Design review of an antibody Fv against a DRTGG domain protein

The target is a DRTGG domain protein from Desulfococcus.

Target sequence, possibly one domain of the protein: MKISRIQELLEARYLTGEAFQDRSIWSACGGELVAEILKSADKDCVLLTGLTTSEVVRLGIIAEVGCIVFVRGRRVDRGVIDAAAECRLPLLSTSLPLFVACGQLYMDGLRGFAESW

Starting Fv, numbered sequentially along each chain: VH: QVQLLESGGKLVKPGGSLRLSCAASGFTVSKYSLIWIRQAPGKGLEWISYIAGKYNGSIYADSLMGRFTISRDNAKNSLYLQMNSLRTEDTAVYYCARVERIRTPGISKSLIIDHWGQGTLVTVSS VL: DIVMTQSPLSLPVTPGEPASISCRSSQSLLYDGYYDLVEWYLQKPGQSPQLLIYLVSKRYSGVPDRFSGSGSGTDFTLKISRVEAEDAGVYYCMQIIVATMTFGGGTKVEIK

The two are predicted to dock like this:
């Protein structure tokens, strides 16, 4: 699933990284806790979260996620957006709640990483 | 046969710049996360920066962000650290190191530092 | 940021005797009992550091079974059941949970 399809399904907006909209996403991870994101996020996943801190961007870089989707239309500080832009990490924003956003991607065929069951 | 070899450490005046190199062999740098760690003489270990394998995302220790830049050249299988505006407190042995992902079924995912270079000495003195 | 505080700073040990090294974090590293990401490294004199223990208590490949790690939350311990001459060096604890790596200040183990 490409980031452009994720953007369409979630009616999301690019905060940065629209140039990478053709990047392929192979799994999804939703989380609201730093420790859960560390365990669940994996290479080439979409990370869906309500956490908008610079720590989340750092976690996404470490886990090598494909993009991050911020849920519930949460405001994201410019410093967080700029940090992700420097690292070529796409950030998107959706008004959808976390469960609904994960559900939309699940219904379109995206799954969690198989090793993490 | 995983090896990491740092080079480029030398004496530099305060305010100067220096680029350190780390040549990797026995593995492909684009497949691993890599880090720089330094150790001031007689002091402990200090993490400096981290670069992710796939998307080249970089993270820096808060106190050093803006003066140092980590980068990788996949064609040369090498890691670099560009150091600018050097200060006497930057005097240290600089190590490059490889980060490996270990998954323990049913418990956790962890990041370990499994291979370290020999280090290269940077001295910042007038 | 998380601060990792080690004690003692220096530990003289007679060969064959046990040794115990403490590491305390400035905040809990435990998230529901599954997220203690604490590691121990040894730097022998004149050498680069090497991994001993990861995930609080797991020995890395090739590490002798006289080394053991334990702890949770804020308090972590490395034990050496019978110290040998080659165990001399500086031991560092390290955490990685908060998207950065933080080392303890080190514990120098000296063989008498």
């Amino acid at each position: 699933m490409k980031i452009s399809r994720i953007q369409e399904l979630l009616e999301a907006r690019y905060l940065t990284g629209e140039a990478f909209q053709d990047r392929s996403i192979w799994s999804a991870c939703g989380g609201e806790l730093v420790a859960e994101i560390l365990k669940s996020a994996d290479k080439d996943c979409v990370l869906l979260t309500g956490l908008t801190t610079s720590e989340v961007v750092r976690l996404g870089i470490i886990a090598e996620v494909g993009c991050i989707v911020f849920v519930r239309g949460r405001r994201v500080d410019r410093g967080v957006i700029d940090a992700a832009a420097e690292c070529r990490l796409p950030l998107l924003s959706t008004s959808l709640p976390l469960f609904v956003a994960c559900g939309q991607l699940y219904m379109d065929g995206l799954r969690g990483f198989a090793e993490s069951w | 046969q995983v090896q990491l070899l740092e080079s480029g450490g030398k004496l530099v005046k305060p305010g100067g710049s220096l680029r350190l190199s780390c040549a990797a062999s026995g593995f492909t740098v684009s497949k691993y996360s890599l880090i720089w760690i330094r150790q001031a003489p007689g002091k402990g270990l200090e993490w400096i920066s981290y670069i992710a394998g796939k998307y080249n995302g970089s993270i820096y220790a808060d106190s050093l962000m803006g003066r140092f830049t980590i980068s990788r050249d996949n064609a040369k299988n090498s890691l670099y650290l560009q150091m600018n505006s050097l200060r006497t407190e930057d005097t240290a042995v600089y190590y490059c190191a490889r980060v490996e992902r270990i998954r323990t079924p049913g418990i956790s995912k962890s990041l370990i530092i499994d291979h370290w270079g020999q280090g290269t000495l940077v001295t910042v003195s007038s | 940021d998380i601060v990792m505080t080690q004690s003692p700073l220096s530990l003289p040990v007679t060969p064959g005797e046990p040794a115990s090294i403490s590491c305390r974090s400035s905040q809990s590293l435990l998230y529901d009992g599954y997220y203690d990401l604490v590691e121990w490294y040894l730097q022998k004199p004149g050498q680069s550091p090497q991994l001993l223990i990861y995930l609080v208590s797991k020995r890395y490949s090739g590490v002798p079974d006289r080394f053991s790690g334990s702890g949770s939350g804020t308090d972590f311990t490395l034990k050496i059941s019978r110290v040998e001459a080659e165990d001399a060096g500086v031991y560092y604890c390290m955490q990685i949970i908060v998207a950065t790596m933080t080392f303890g200040g080190g514990t120098k183990v000296e063989i008498k």

All structures and outcomes here are computed, not measured.

The first mutant swaps Y to H at heavy-chain position 55. In this variant, the binder's predicted hold on the target is weaker. Heavy-chain Y55 rests against target R23 and hydrogen-bonds to target D44. The mutant cannot be placed reliably, but histidine is shorter and may fail to reach D44. The starting design remains the baseline.

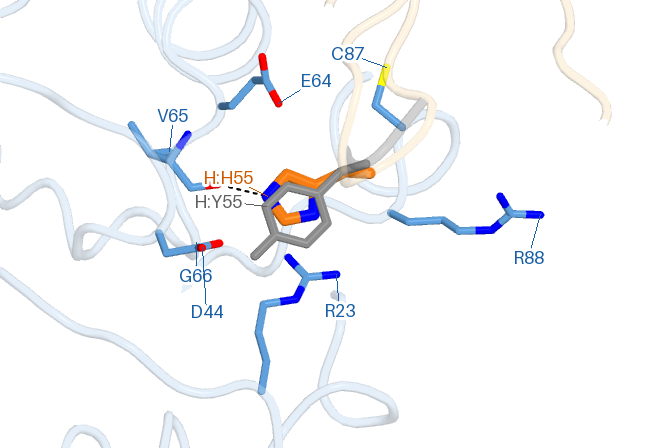
Y to H at heavy-chain position 55, with the old side chain gray, the new one orange, and target residues including R23 and D44 blue. Each close-up shows one of several predicted models, with close polar atoms joined by dashes; the description keeps to bonds found in a majority of the models.

The next mutant pairs S to Y at heavy-chain position 33 with V to T at light-chain position 98. Predicted binding goes down sharply. Heavy-chain S33 only grazes target E64, as light-chain V98 does target E55, and the mutant has no dependable bound model. A bulky tyrosine may crowd the area around E64, though the swaps cannot be judged separately. Neither is kept.

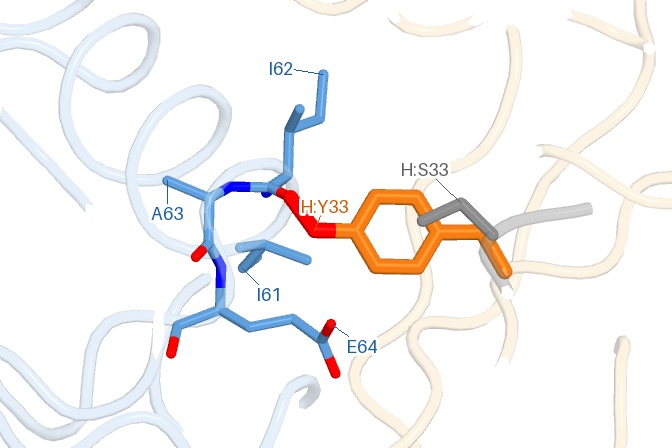
S to Y at heavy-chain position 33, with target I61, I62, A63 and E64.

For Y to D at light-chain position 34 with T to L at light-chain position 100, the computed binding call is a gain. Light-chain Y34 has no lasting contact, whereas the aspartate forms a salt bridge with target K39. Position 100 makes no steady contact with either side chain at this stage. The charge pair is the likelier explanation, but neither swap is tested alone. Both enter the baseline.

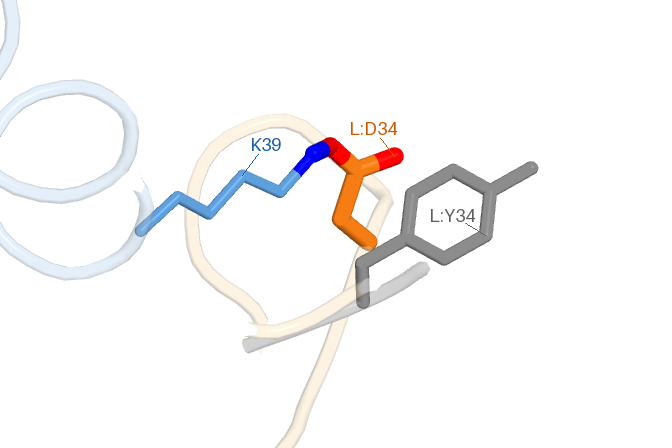
Y to D at light-chain position 34, with target K39.

Swapping L to F at heavy-chain position 111 and Y to F at light-chain position 31 leaves the modelled hold about as tight as before. Heavy-chain F111 keeps the contact with target I62 and adds L38, while light-chain F31 extends from target A35 to V34 and L38. Elsewhere, heavy-chain R101 gains bonds to target D42 and the A63 backbone, and heavy-chain A52 loses target I61. The broader contact brings no clear benefit, and the baseline stands.

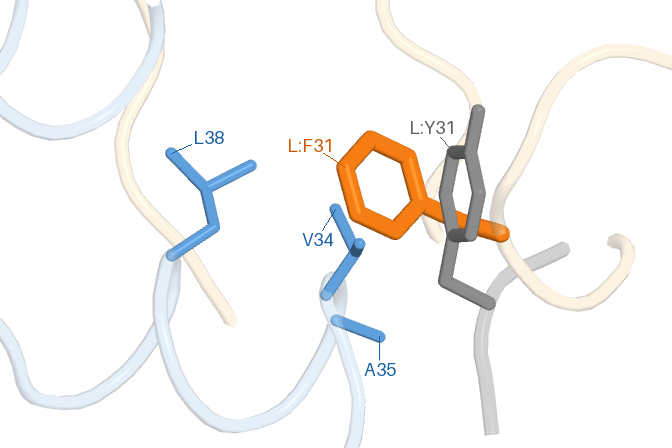
Y to F at light-chain position 31, with target V34, A35 and L38.

In the mutant with D to E at light-chain position 34, the predicted hold is essentially unchanged. Either acid pairs with target K39, suggesting that charge matters more here than length. Heavy-chain A52 loses target I61, and heavy-chain R101 and K109 lose hydrogen bonds to the target backbone, at no evident net cost. Aspartate stays.

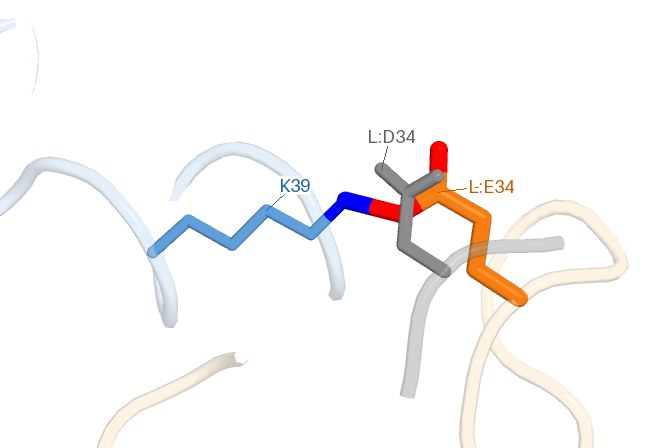
D to E at light-chain position 34, with target K39.

With I to D at heavy-chain position 59, predicted binding falls steeply. The isoleucine lies against R58, I61 and I62 on a target helix, and no trustworthy placement emerges for the mutant. Although R58 might seem a partner for an acid, this patch is largely nonpolar, so aspartate probably sacrifices packing and puts a charge against hydrophobic side chains. The swap is dropped.

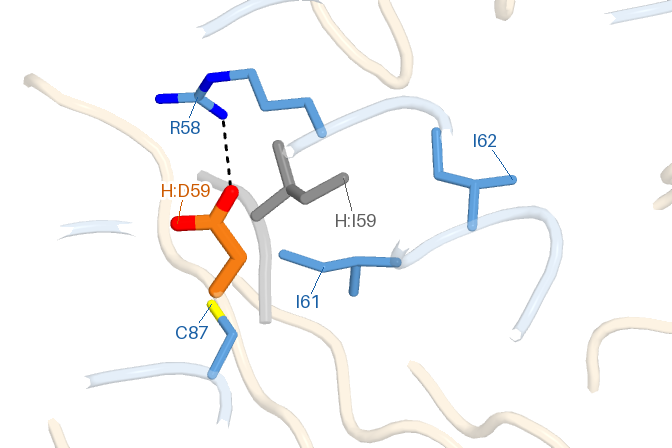
I to D at heavy-chain position 59, with target R58, I61, I62 and C87.

For A to I at heavy-chain position 52 with G to L at heavy-chain position 57, the computed call is a large loss. Heavy-chain A52 sits against target I61 and E64, and heavy-chain G57 just brushes target I61 and C87. How the mutant would sit is uncertain. Both swaps add bulk where there may be little room, and replacing glycine can also strain a loop, so either could be responsible. Neither carries forward.

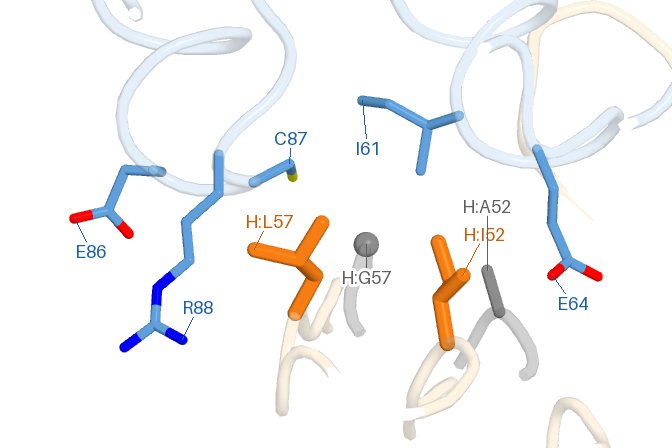
A to I at heavy-chain position 52 and G to L at 57, with target residues including I61, E64 and C87.

Swapping Y to F at light-chain position 35 makes the modelled hold tighter. In the baseline the tyrosine has no persistent contact, whereas phenylalanine settles against target A35, L38 and K39. Removing the hydroxyl plausibly lets the ring lie against the nonpolar parts of this helix. Heavy-chain R101 also gains contacts with target D42 and A63, while heavy-chain A52 loses target I61 and heavy-chain K109 loses its bond to the target L38 backbone. The swap joins the baseline.

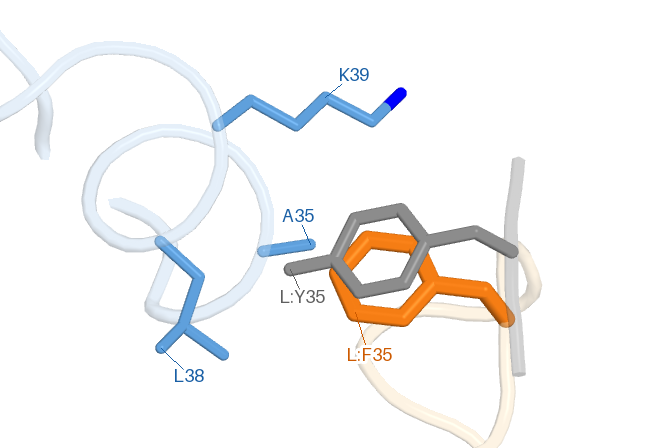
Y to F at light-chain position 35, with target A35, L38 and K39.

In the mutant with L to H at heavy-chain position 111, the predicted hold is about the same. Histidine touches target I62 just as leucine does. Together with the earlier phenylalanine, this suggests a position that accepts several fairly large side chains. Leucine is retained.

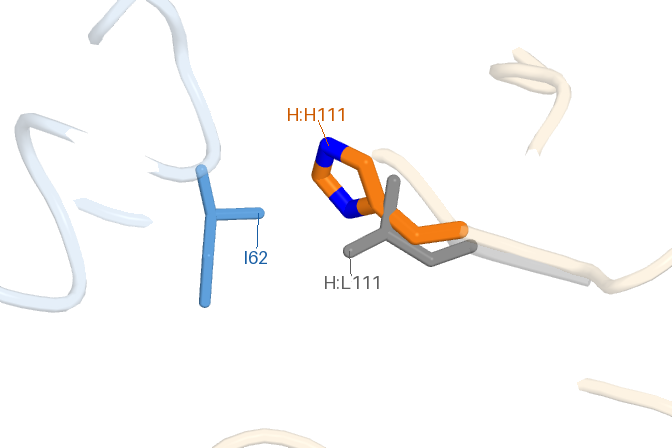
L to H at heavy-chain position 111, with target I62.

With D to V at light-chain position 32, predicted binding goes down. The aspartate contacts target L33 and A35 and hydrogen-bonds to the backbone of target V34 and A35. Valine touches target L38 instead, and its side chain cannot form those bonds, which probably explains the decline. Light-chain Y31 also loses target V34, and heavy-chain R101 loses its bonds to target D42 and A63. The baseline keeps aspartate.

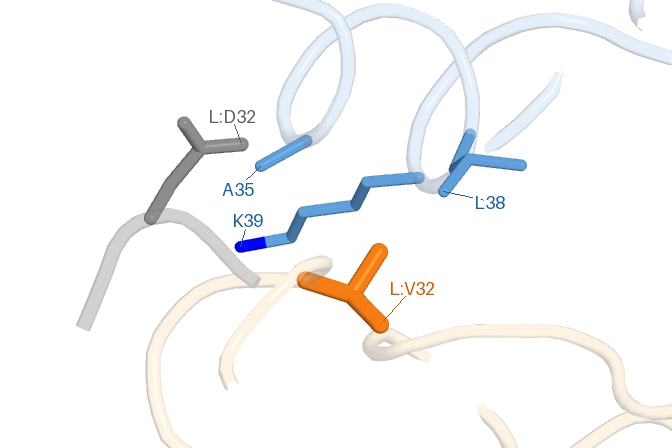
D to V at light-chain position 32, with the old binder laid onto the new pose beside target A35, L38 and K39.

For I to Q at heavy-chain position 59 with D to W at light-chain position 32, the computed call is a heavy loss. The mutant yields no reliable bound arrangement. Glutamine puts a polar group where isoleucine meets target R58 and I61, and tryptophan removes the carboxylate that bonds to the target V34 and A35 backbone. Both positions were sensitive to earlier single swaps, so both may contribute. The pair is discarded.

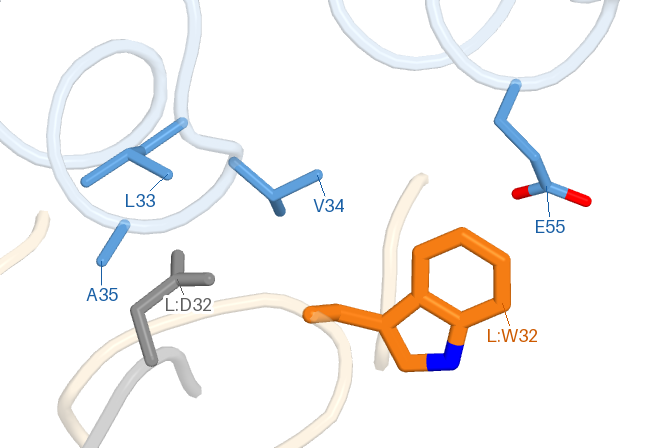
D to W at light-chain position 32, with the mutant laid onto the earlier design's pose beside target L33, V34, A35 and E55.

Swapping K to R at heavy-chain position 54 leaves the modelled hold neither clearly tighter nor looser. Arginine preserves the salt bridge with target D44 and the backbone hydrogen bond to target E64, while some packing shifts from D44 to target K43. Heavy-chain R101 loses its bridge to target D42. Either positive side chain appears to serve, and lysine stays.

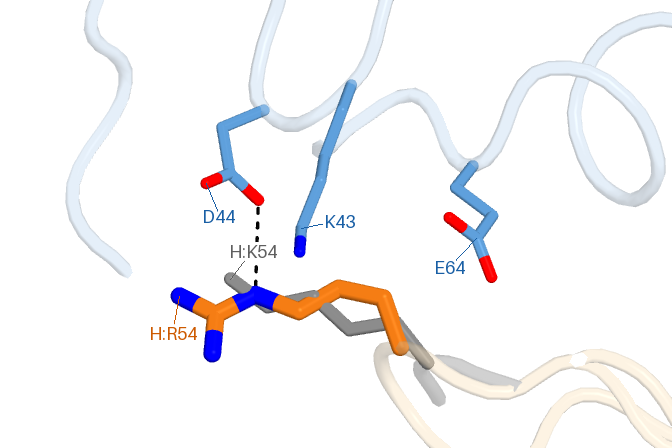
K to R at heavy-chain position 54, with target K43, D44 and E64.

In the mutant with D to E at light-chain position 32, the predicted hold is effectively unchanged. Glutamate keeps the hydrogen bonds to the target V34 and A35 backbone, supporting the idea that valine suffers from losing them. Heavy-chain R101 trades its bridge to target D42 for packing against target E64. The baseline is left as it is.

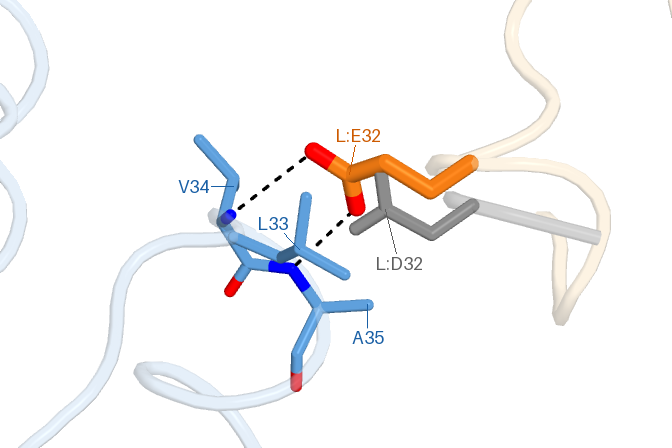
D to E at light-chain position 32, with target L33, V34 and A35.

With S to T at heavy-chain position 58, predicted binding goes up. Both side chains only skim target I61 and C87, so their own contacts do not explain the gain. Heavy-chain Y55 and R101 now lean against target E64, while R101 loses its bridge to target D42. The branched threonine may subtly reshape or steady its loop. The swap is kept.

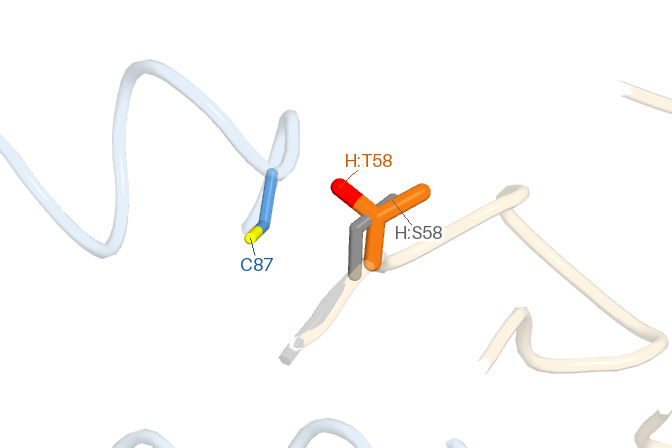
S to T at heavy-chain position 58, with target C87.

The best design overall carries S to T at heavy-chain position 58 and, in the light chain, Y to D at 34, Y to F at 35 and T to L at 100. It is predicted to bind far better than the start, with a confidently modelled interface.

Final sequence: VH: QVQLLESGGKLVKPGGSLRLSCAASGFTVSKYSLIWIRQAPGKGLEWISYIAGKYNGTIYADSLMGRFTISRDNAKNSLYLQMNSLRTEDTAVYYCARVERIRTPGISKSLIIDHWGQGTLVTVSS VL: DIVMTQSPLSLPVTPGEPASISCRSSQSLLYDGDFDLVEWYLQKPGQSPQLLIYLVSKRYSGVPDRFSGSGSGTDFTLKISRVEAEDAGVYYCMQIIVALMTFGGGTKVEIK

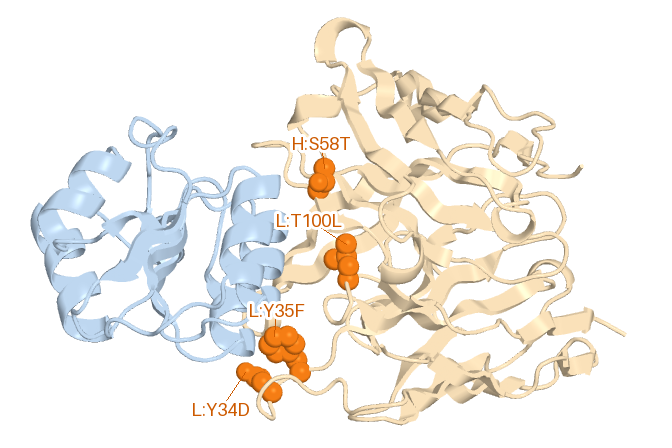
The whole final complex, with the target pale blue, the binder pale orange, and side chains that differ from the start as orange spheres.

Along target L33 to K39, the predictions favor a light-chain loop that combines acids with aromatic rings. Position 32 takes D or E to bond to the target backbone, and position 34 takes either acid to pair with target K39, although the like-charged target E36 lies close by. F is preferred over Y at position 35, while position 31 appears to accept either. Light-chain I97 and L100 add nonpolar contact with target L38, L59 and I62 in the final model.

On the heavy chain, the predictions favor I at 59 against the target helix bearing R58 and I61, K or R at 54 and Y at 55 facing target D44, and T at 58. Position 111 is more forgiving, with L, F and H all reaching target I62. Heavy-chain R101 pairs with target E64 and bonds to the neighboring backbone, but is never swapped, so its importance is inferred from contacts alone.

The predictions disfavor H at heavy-chain 55, an acid at heavy-chain 59 and a nonpolar replacement for the acid at light-chain 32. Q at heavy-chain 59, added bulk at heavy-chain 33, 52 and 57, and T at light-chain 98 also warrant caution, though that evidence comes only from paired swaps.